# An antibody Fv against a Rhodospirillales DUF4926 protein

The target is a DUF4926 domain-containing protein from Rhodospirillales. Its site combines an acidic loop with neighboring strands that carry aromatic and aliphatic side chains.

Target sequence: MSRHELPPRDDANRRLGIAIGWDRPLNTYFVQVLDPTRDEEEPGFEILWKGTAFGEILSVDDAIALVAPWAEIPTDLRVLLILDRIRTA

Starting Fv: VH: QVQLVQSGAEVKKPGASVKVSCKASGYTFIGRGIHWVRQAPGQGLEWMGRINLNNGEAKYAPRLQDRVTMTRDTSTSTVYMELSSLRSEDTAVYYCARPIFSPPFGEFVWGQGTTVTVSS VL: DVVMTQSPLSLPVTLGQPASISCKSSQSLSEEELKERSNWFQQRPGQSPRRLIYKASNRASGVPDRFSGSGSGTDFTLKISRVEAEDVGVYYCMQLGPSPSTFGQGTRLEIK

Predicted complex (target, then binder):
């Protein structure tokens, strides 16, 4: 189980909580883009949330592509995500 | 890792008030809502209300609205539920609970419950 | 006032057989909005409740794949493909937010 918080791509997205990781129980990468300045019961709190079904996202590159419109992608992120998946038992 | 720890059991007389605390611990909250739910002996779950820990805004079940008050203390990550003008039918286990927006996904964390007994 | 109506309220099931619990919301919101807010909880004897299903069909982490949820219009269903002894308890549907939220009355699942 892993979670990497990503810096926003630009100042327009500075408020956003942006995350990507591996969910071992669901056997999937996940991506989240949330607006924490909104109450979770308001429209616009959940901008993106994928990887919530078993086996939904198995490609690390697909997961990174999903979050990239909102986040800067660190050069080592891909390797860290691959390690998260193969690490643990 | 997220935990909700509630204050201890209470015994009250009719007409009194009770204030139950719920302290959140673990990593930083995304999503700020803490729900209060009660369960009378042998009965189902009843939603009482929700408070936003960040701004203190609360919404209440219409049936309880004039007797329940929810407050928070952001410095200690604690919310409170106060129920006034207690009646014997308020005897219940009172839970605080919240959804989790980080892995493991879909979890809804519950406090251990606080038994409130209202008897003459 | 939103009402979540469960049926059946009592569900005796033989081990290994399927079980199905339904829940109907009285809300006039769109089908899609009600799906987003549909949750299922399990309460085993003597325990706090546990979320099984959120957003009508998503299993919470750690929930066995024999549990599934679905929804259509105001009707939402929890299914257990093969009931096990550990599944004994009370099951609640819940319409979660925007507030106010509402639980169904509960369905007691028992092994007969």
């Amino acid at each position: 189980m892993s979670r990497h918080e990503l810096p926003p791509r630009d100042d327009a997205n500075r408020r956003l909580g942006i995350a990507i990781g591996w969910d071992r129980p669901l056997n999937t990468y996940f991506v989240q883009v949330l607006d924490p300045t909104r109450d979770e019961e308001e429209p616009g709190f959940e901008i993106l949330w994928k990887g919530t079904a078993f086996g939904e996202i198995l490609s690390v590159d697909d997961a990174i592509a999903l979050v990239a419109p909102w986040a800067e992608i660190p050069t080592d992120l891909r390797v860290l995500l691959i390690l998260d998946r193969i690490r643990t038992a | 890792q997220v935990q909700l720890v509630q204050s201890g059991a209470e015994v009250k007389k009719p007409g009194a008030s009770v204030k139950v605390s719920c302290k959140a611990s673990g990593y930083t909250f995304i999503g700020r809502g803490i729900h209060w739910v009660r369960q009378a002996p042998g009965q189902g779950l009843e939603w009482m209300g929700r408070i936003n820990l960040n701004n203190g805004e609360a919404k209440y079940a219409p049936r309880l609205q004039d007797r329940v008050t929810m407050t928070r203390d952001t410095s200690t990550s604690t919310v409170y539920m106060e129920l006034s003008s207690l009646r014997s039918e308020d005897t219940a286990v009172y839970y605080c609970a919240r959804p989790i927006f980080s892995p493991p996904f879909g979890e809804f964390v519950w406090g251990q419950g606080t038994t409130v007994t209202v008897s003459s | 006032d939103v009402v979540m109506t469960q049926s059946p309220l009592s569900l005796p099931v033989t081990l290994g057989q399927p079980a199905s619990i339904s829940c109907k919301s009285s809300q006039s919101l769109s089908e899609e909005e009600l799906k987003e807010r549909s949750n299922w909880f399990q309460q085993r004897p003597g325990q706090s409740p546990r979320r099984l299903i959120y957003k009508a069909s998503n299993r919470a982490s750690g929930v066995p794949d024999r549990f599934s949820g679905s929804g259509s219009g105001t009707d939402f269903t929890l299914k257990i493909s093969r009931v096990e002894a550990e599944d004994v308890g009370v099951y609640y549907c819940m319409q979660l937010g925007p507030s106010p939220s509402t639980f169904g009355q509960g369905t007691r699942l028992e092994i007969k």

The prefixes H: and L: mark the binder's heavy and light chains, and unprefixed residues are the target's. Numbering runs sequentially along each chain. Every structure and every effect on binding here is a computational prediction, not a measurement.

At the start, H:Arg50 forms salt bridges with Asp39 and Glu41, while H:Arg32 and H:Gly33 make backbone hydrogen bonds to Glu40. H:Ile30, H:Phe101, H:Pro103 and H:Phe105 cover the hydrophobic surface. Each trial modifies the best design so far, the incumbent, and is judged against it.

## CDR-H3 and the light-chain periphery

Trial 1 swaps H:phenylalanine 105 to tyrosine, which is predicted to be very harmful to binding. The phenylalanine rests against Phe30, Gln32 and Trp49, whereas the tyrosine variant cannot be placed reliably. I suspect this patch tolerates the added hydroxyl poorly.

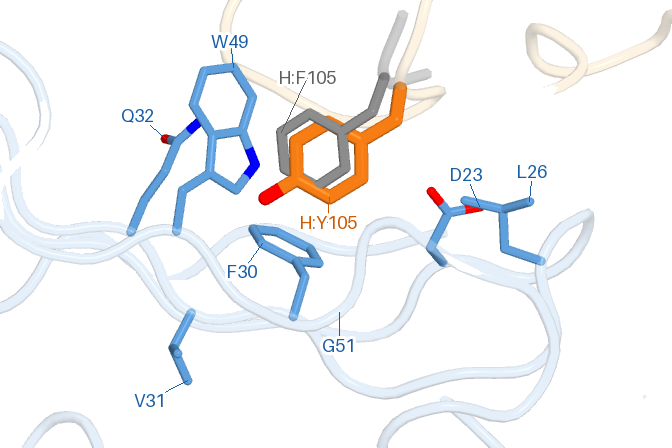
H:phenylalanine 105 to tyrosine, with the old side chain gray, the new one orange, and target residues including Phe30, Gln32 and Trp49 blue. Throughout, dashed lines are the polar contacts of just the one model drawn; the text goes by what most predictions agree on, which may be fewer bonds.

In trial 2, L:arginine 59 to valine probably leaves predicted binding about as tight. Neither side chain keeps a contact with the target, and the incumbent stays.

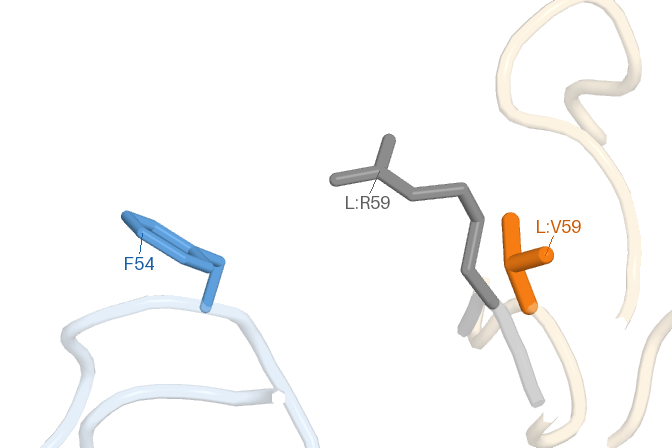
L:arginine 59 to valine, shown with Phe54.

My read on trial 3, H:phenylalanine 105 to asparagine, is a large loss in predicted affinity. Again no dependable binding mode emerges. A small polar amide presumably cannot replace the ring against Phe30 and Trp49.

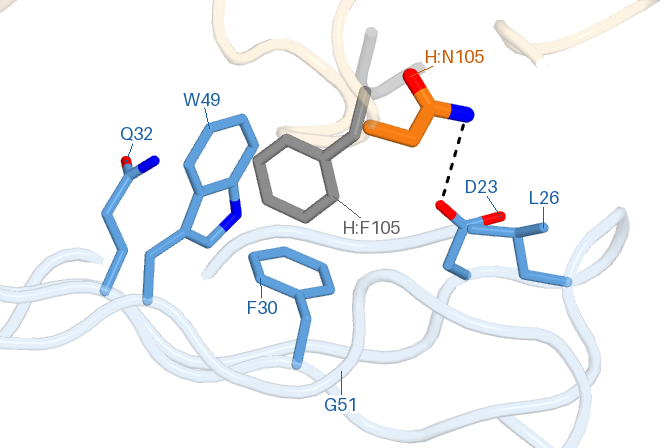
H:phenylalanine 105 to asparagine, with Phe30, Gln32 and Trp49.

## Across the heavy-chain loops

Taken alone, trial 4's H:glycine 33 to arginine is expected to bind less tightly than the incumbent. The arginine lies against Asp39 and Glu40 and forms a salt bridge with Asp39. However, the backbone bond to Glu40 goes, as does H:Arg50's packing against Glu41, apparently a poor exchange.

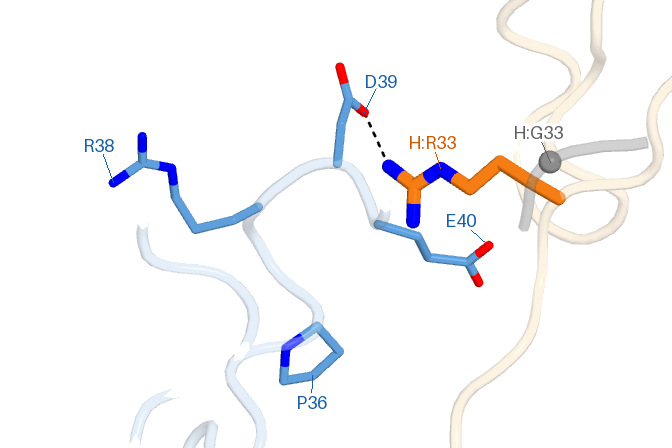
H:glycine 33 to arginine, with Asp39 and Glu40.

Trial 5 pairs H:leucine 53 to arginine with H:phenylalanine 105 to arginine, and the prediction is unfavorable. H:53 has no lasting contact either way. H:Arg105 keeps Trp49 but trades Phe30 and Gln32 for Leu26 and Thr52. Charge may suit this surface poorly, though the trial cannot separate the swaps.

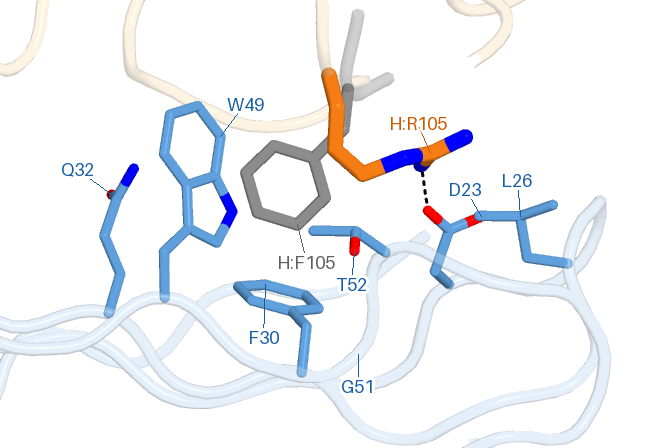
H:phenylalanine 105 to arginine, with Leu26, Phe30, Trp49 and Thr52.

With trial 6's H:arginine 32 to tyrosine in place, the modelled binder holds more loosely. This position loses its backbone bond to Glu40, and H:Ile30 leaves Phe45. New contacts from H:His35 to Glu40 and H:Asn54 to Pro36 seem not to compensate.

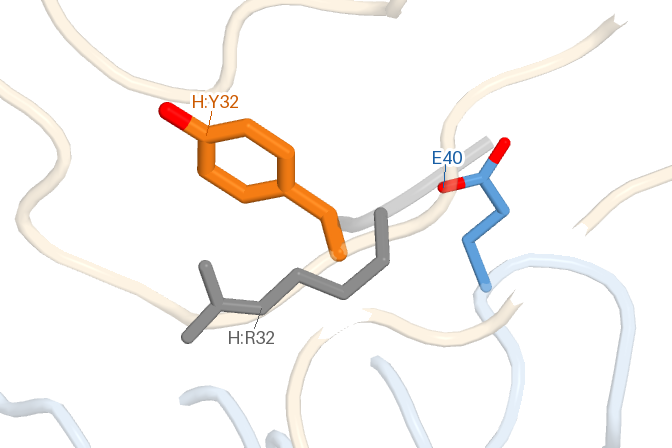
H:arginine 32 to tyrosine, with Glu40.

Trial 7, H:asparagine 52 to tryptophan, is severely harmful to computed binding. The asparagine only grazes Asp39, yet the variant finds no convincing placement. There may be no room for an indole beside the acidic loop.

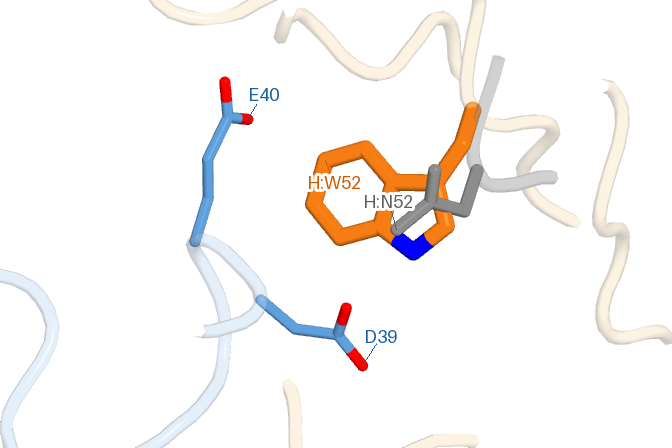
H:asparagine 52 to tryptophan, with Asp39 and Glu40.

## The light chain near Thr52

In trial 8, L:asparagine 58 to glutamine leaves the binder with a weaker predicted hold. A glancing contact with Thr52 becomes a hydrogen bond, so the contacts do not explain the loss.

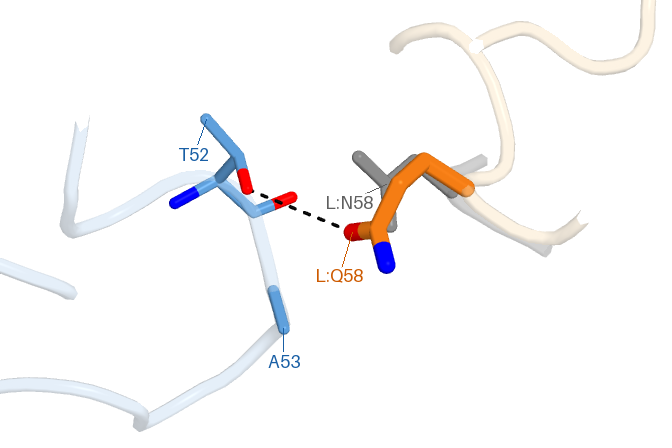
L:asparagine 58 to glutamine, with Thr52 and Ala53.

I read trial 9, L:tyrosine 54 to leucine, as a gain in predicted affinity, and it becomes the incumbent. This framework tyrosine brushes Thr52, while leucine makes no persistent contact. Elsewhere, H:Arg32 gains a hydrogen bond to the Pro36 backbone, and H:Phe105 leaves Phe30 and Gln32 for Leu26 and a backbone bond to Asp23. The benefit looks indirect, perhaps because a smaller side chain lets the heavy-chain loops settle differently.

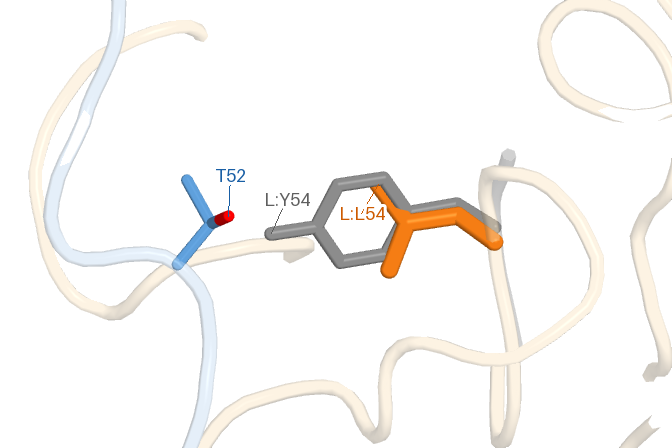
L:tyrosine 54 to leucine, with Thr52.

Taken together, trial 10's H:arginine 32 to histidine and L:asparagine 58 to tyrosine are expected to weaken binding. Histidine keeps the backbone bond to Glu40 but loses Pro36. Tyrosine merely leans on Thr52, where the incumbent's asparagine hydrogen-bonds to both backbone and side chain. The salt bridge from H:Arg50 to Glu40 and the bond from H:Asn52 to Asp39 also disappear. Either swap could be responsible.

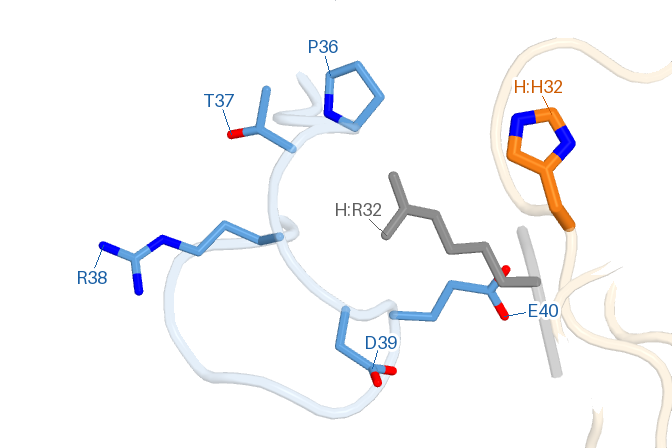
H:arginine 32 to histidine, with the loop from Pro36 to Glu40.

## CDR-H3 and the heavy-chain periphery

With trial 11's H:proline 99 to lysine and H:phenylalanine 105 to leucine, the binder is predicted to hold more tightly, and both are carried forward. Lysine just reaches Glu40, where proline has no stable contact. Leucine keeps Leu26 and Thr52 but gives up Trp49 and the backbone bond to Asp23. Meanwhile, H:Pro103 settles against Gln32, and H:Pro104 against Asp23 and Leu26. Charge complementarity and loop repacking are both plausible, so neither swap gets sole credit.

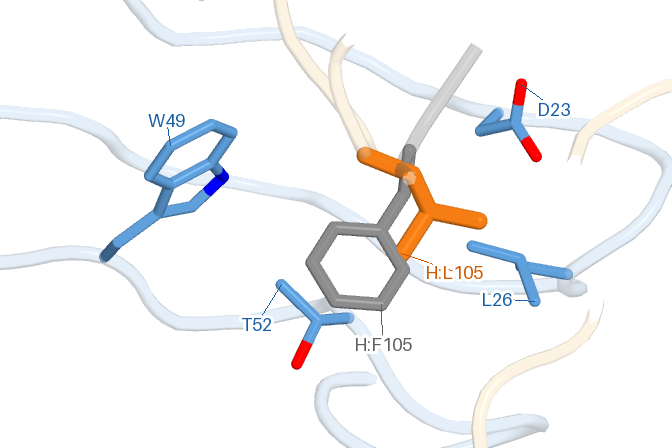
H:phenylalanine 105 to leucine, with Asp23, Leu26, Trp49 and Thr52.

Trial 12, H:tyrosine 27 to lysine, is essentially inconsequential for computed binding. Neither residue engages the target consistently, and the swap is not kept.

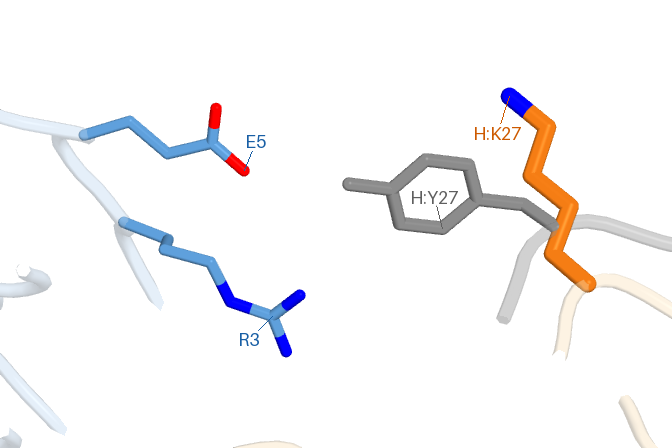
H:tyrosine 27 to lysine, with Arg3 and Glu5.

In trial 13, H:leucine 53 to arginine by itself tightens predicted binding and joins the incumbent. Neither residue holds the target directly, but H:Arg32 gains a bond to the Thr37 backbone and packing against Arg38, while H:Arg50 loses its packing against Glu40. Extra positive charge may suit this acidic target. In hindsight, H:Arg105 looks like the liability in trial 5, although the background differs.

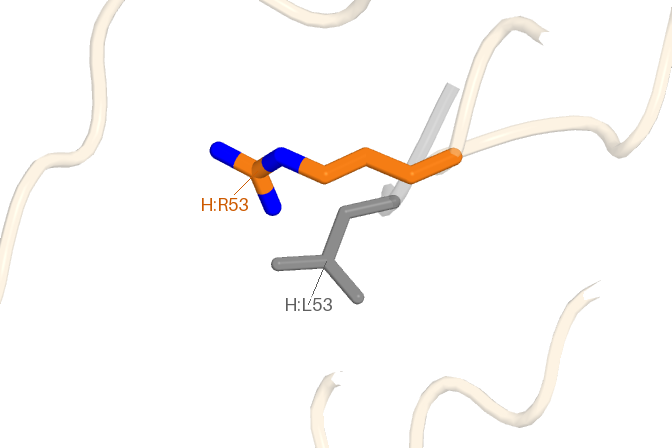
H:leucine 53 to arginine, with no target residue near enough to draw.

## CDR-H1 and CDR-H2 at the acidic loop

Trial 14 tries H:arginine 32 to tyrosine on this incumbent, and my read is a large loss in predicted affinity. Tyrosine retains the backbone bond to Glu40 and rests on Pro36, but forfeits arginine's hydrogen bonds to the Pro36 and Thr37 backbone. H:Arg50 also loses its bridges to Glu40 and Glu41. New bridges from H:Lys59 to Glu42 and H:Lys99 to Glu41 appear insufficient.

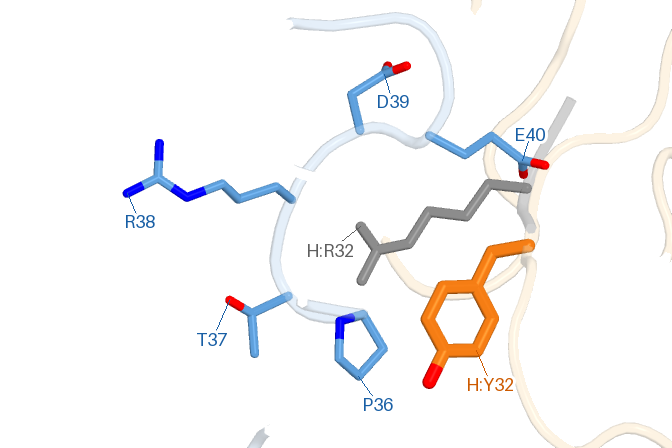
H:arginine 32 to tyrosine, with Pro36, Thr37, Arg38 and Glu40.

On its own, trial 15's H:glycine 31 to alanine is expected to bind less tightly than the incumbent. Both residues only skim Glu40, but H:Arg32 lets go of the Thr37 backbone and Arg38. Glycine's conformational freedom may help position its neighbor.

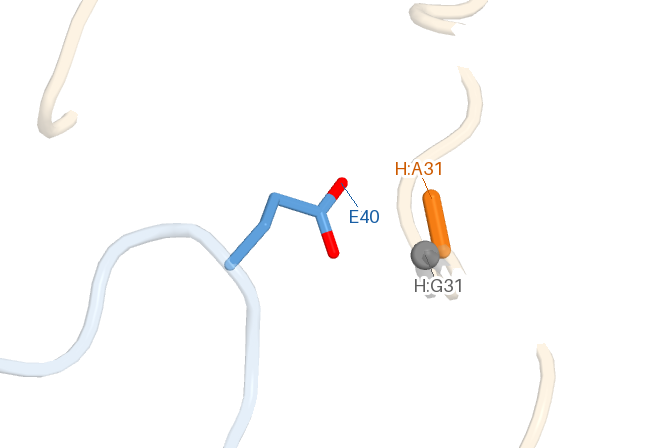
H:glycine 31 to alanine, with Glu40.

Trial 16 combines H:isoleucine 30 to valine with H:arginine 50 to tyrosine, and the prediction is strongly unfavorable. Valine keeps Leu34 and Phe45 and adds Pro36. Tyrosine lies along the acidic loop and hydrogen-bonds to Asp39, but the salt bridges to Asp39, Glu40 and Glu41 vanish, and the Fv shifts on the target. I suspect the lost charge, though neither swap is tested alone.

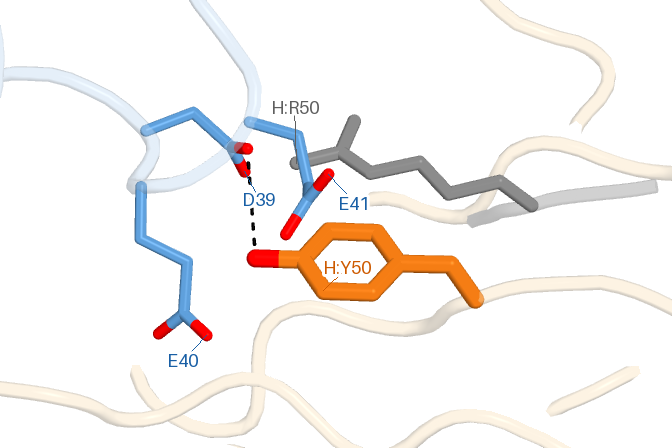
H:arginine 50 to tyrosine, with Asp39, Glu40 and Glu41.

Once trial 17 changes H:glycine 33 to threonine, the modelled binder holds more loosely. Threonine preserves the backbone bond to Glu40 and adds packing there, but H:Arg50 loses its Glu40 bridge, and H:Arg32 its Thr37 bond and Arg38 contact. As in trial 4, a side chain here seems to disturb neighboring interactions.

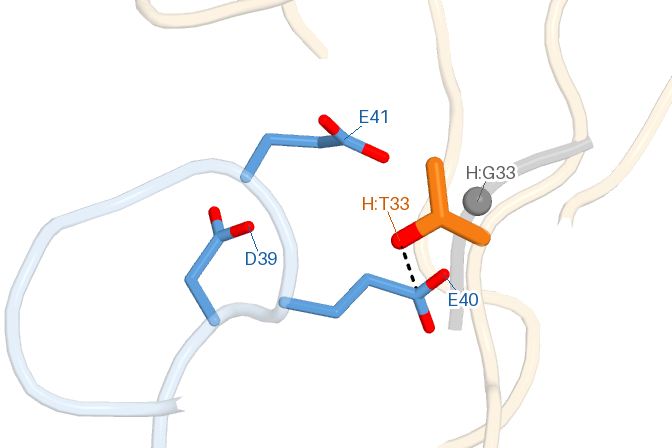
H:glycine 33 to threonine, with Asp39, Glu40 and Glu41.

## The whole interface

The best design is the incumbent from trial 13, carrying L:Leu54, H:Lys99, H:Leu105 and H:Arg53. Its predicted binding is far better than the starting design's, and its interface is modelled with confidence.

Final Fv: VH: QVQLVQSGAEVKKPGASVKVSCKASGYTFIGRGIHWVRQAPGQGLEWMGRINRNNGEAKYAPRLQDRVTMTRDTSTSTVYMELSSLRSEDTAVYYCARKIFSPPLGEFVWGQGTTVTVSS VL: DVVMTQSPLSLPVTLGQPASISCKSSQSLSEEELKERSNWFQQRPGQSPRRLILKASNRASGVPDRFSGSGSGTDFTLKISRVEAEDVGVYYCMQLGPSPSTFGQGTRLEIK

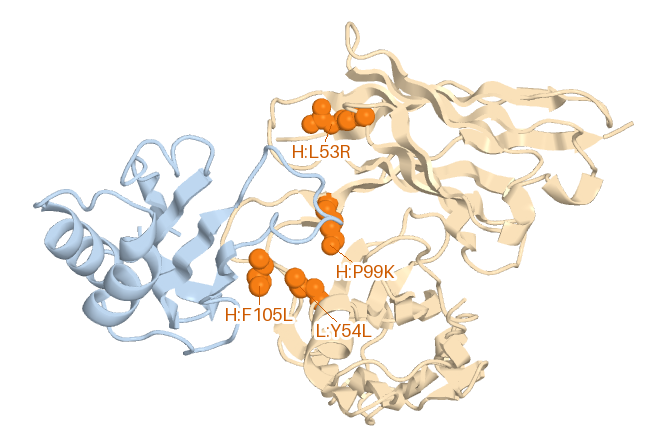
The final complex, with the target pale blue, the binder pale orange, and side chains that differ from the start as orange spheres.

At the acidic loop, the predictions favor arginine at H:50 for the carboxylates and at H:32 for the backbone. They also favor glycines at H:31 and H:33, and a compact asparagine at H:52 beside Asp39.

On the hydrophobic surface, H:Ile30 and H:Phe101 cover Leu34 and Phe45, and H:Pro103 and H:Pro104 cover Phe30, though none is varied alone. H:105 appears to need a nonpolar side chain, with leucine favored in combination with H:Lys99. At the edges, the predictions prefer L:Asn58 against Thr52, along with L:Leu54 and H:Arg53, which seem to act indirectly.

They argue against polar or charged groups at H:105, added bulk at H:31, H:33 or H:52, and aromatic replacements for the arginines that grip the loop, even when a swap brings new contacts.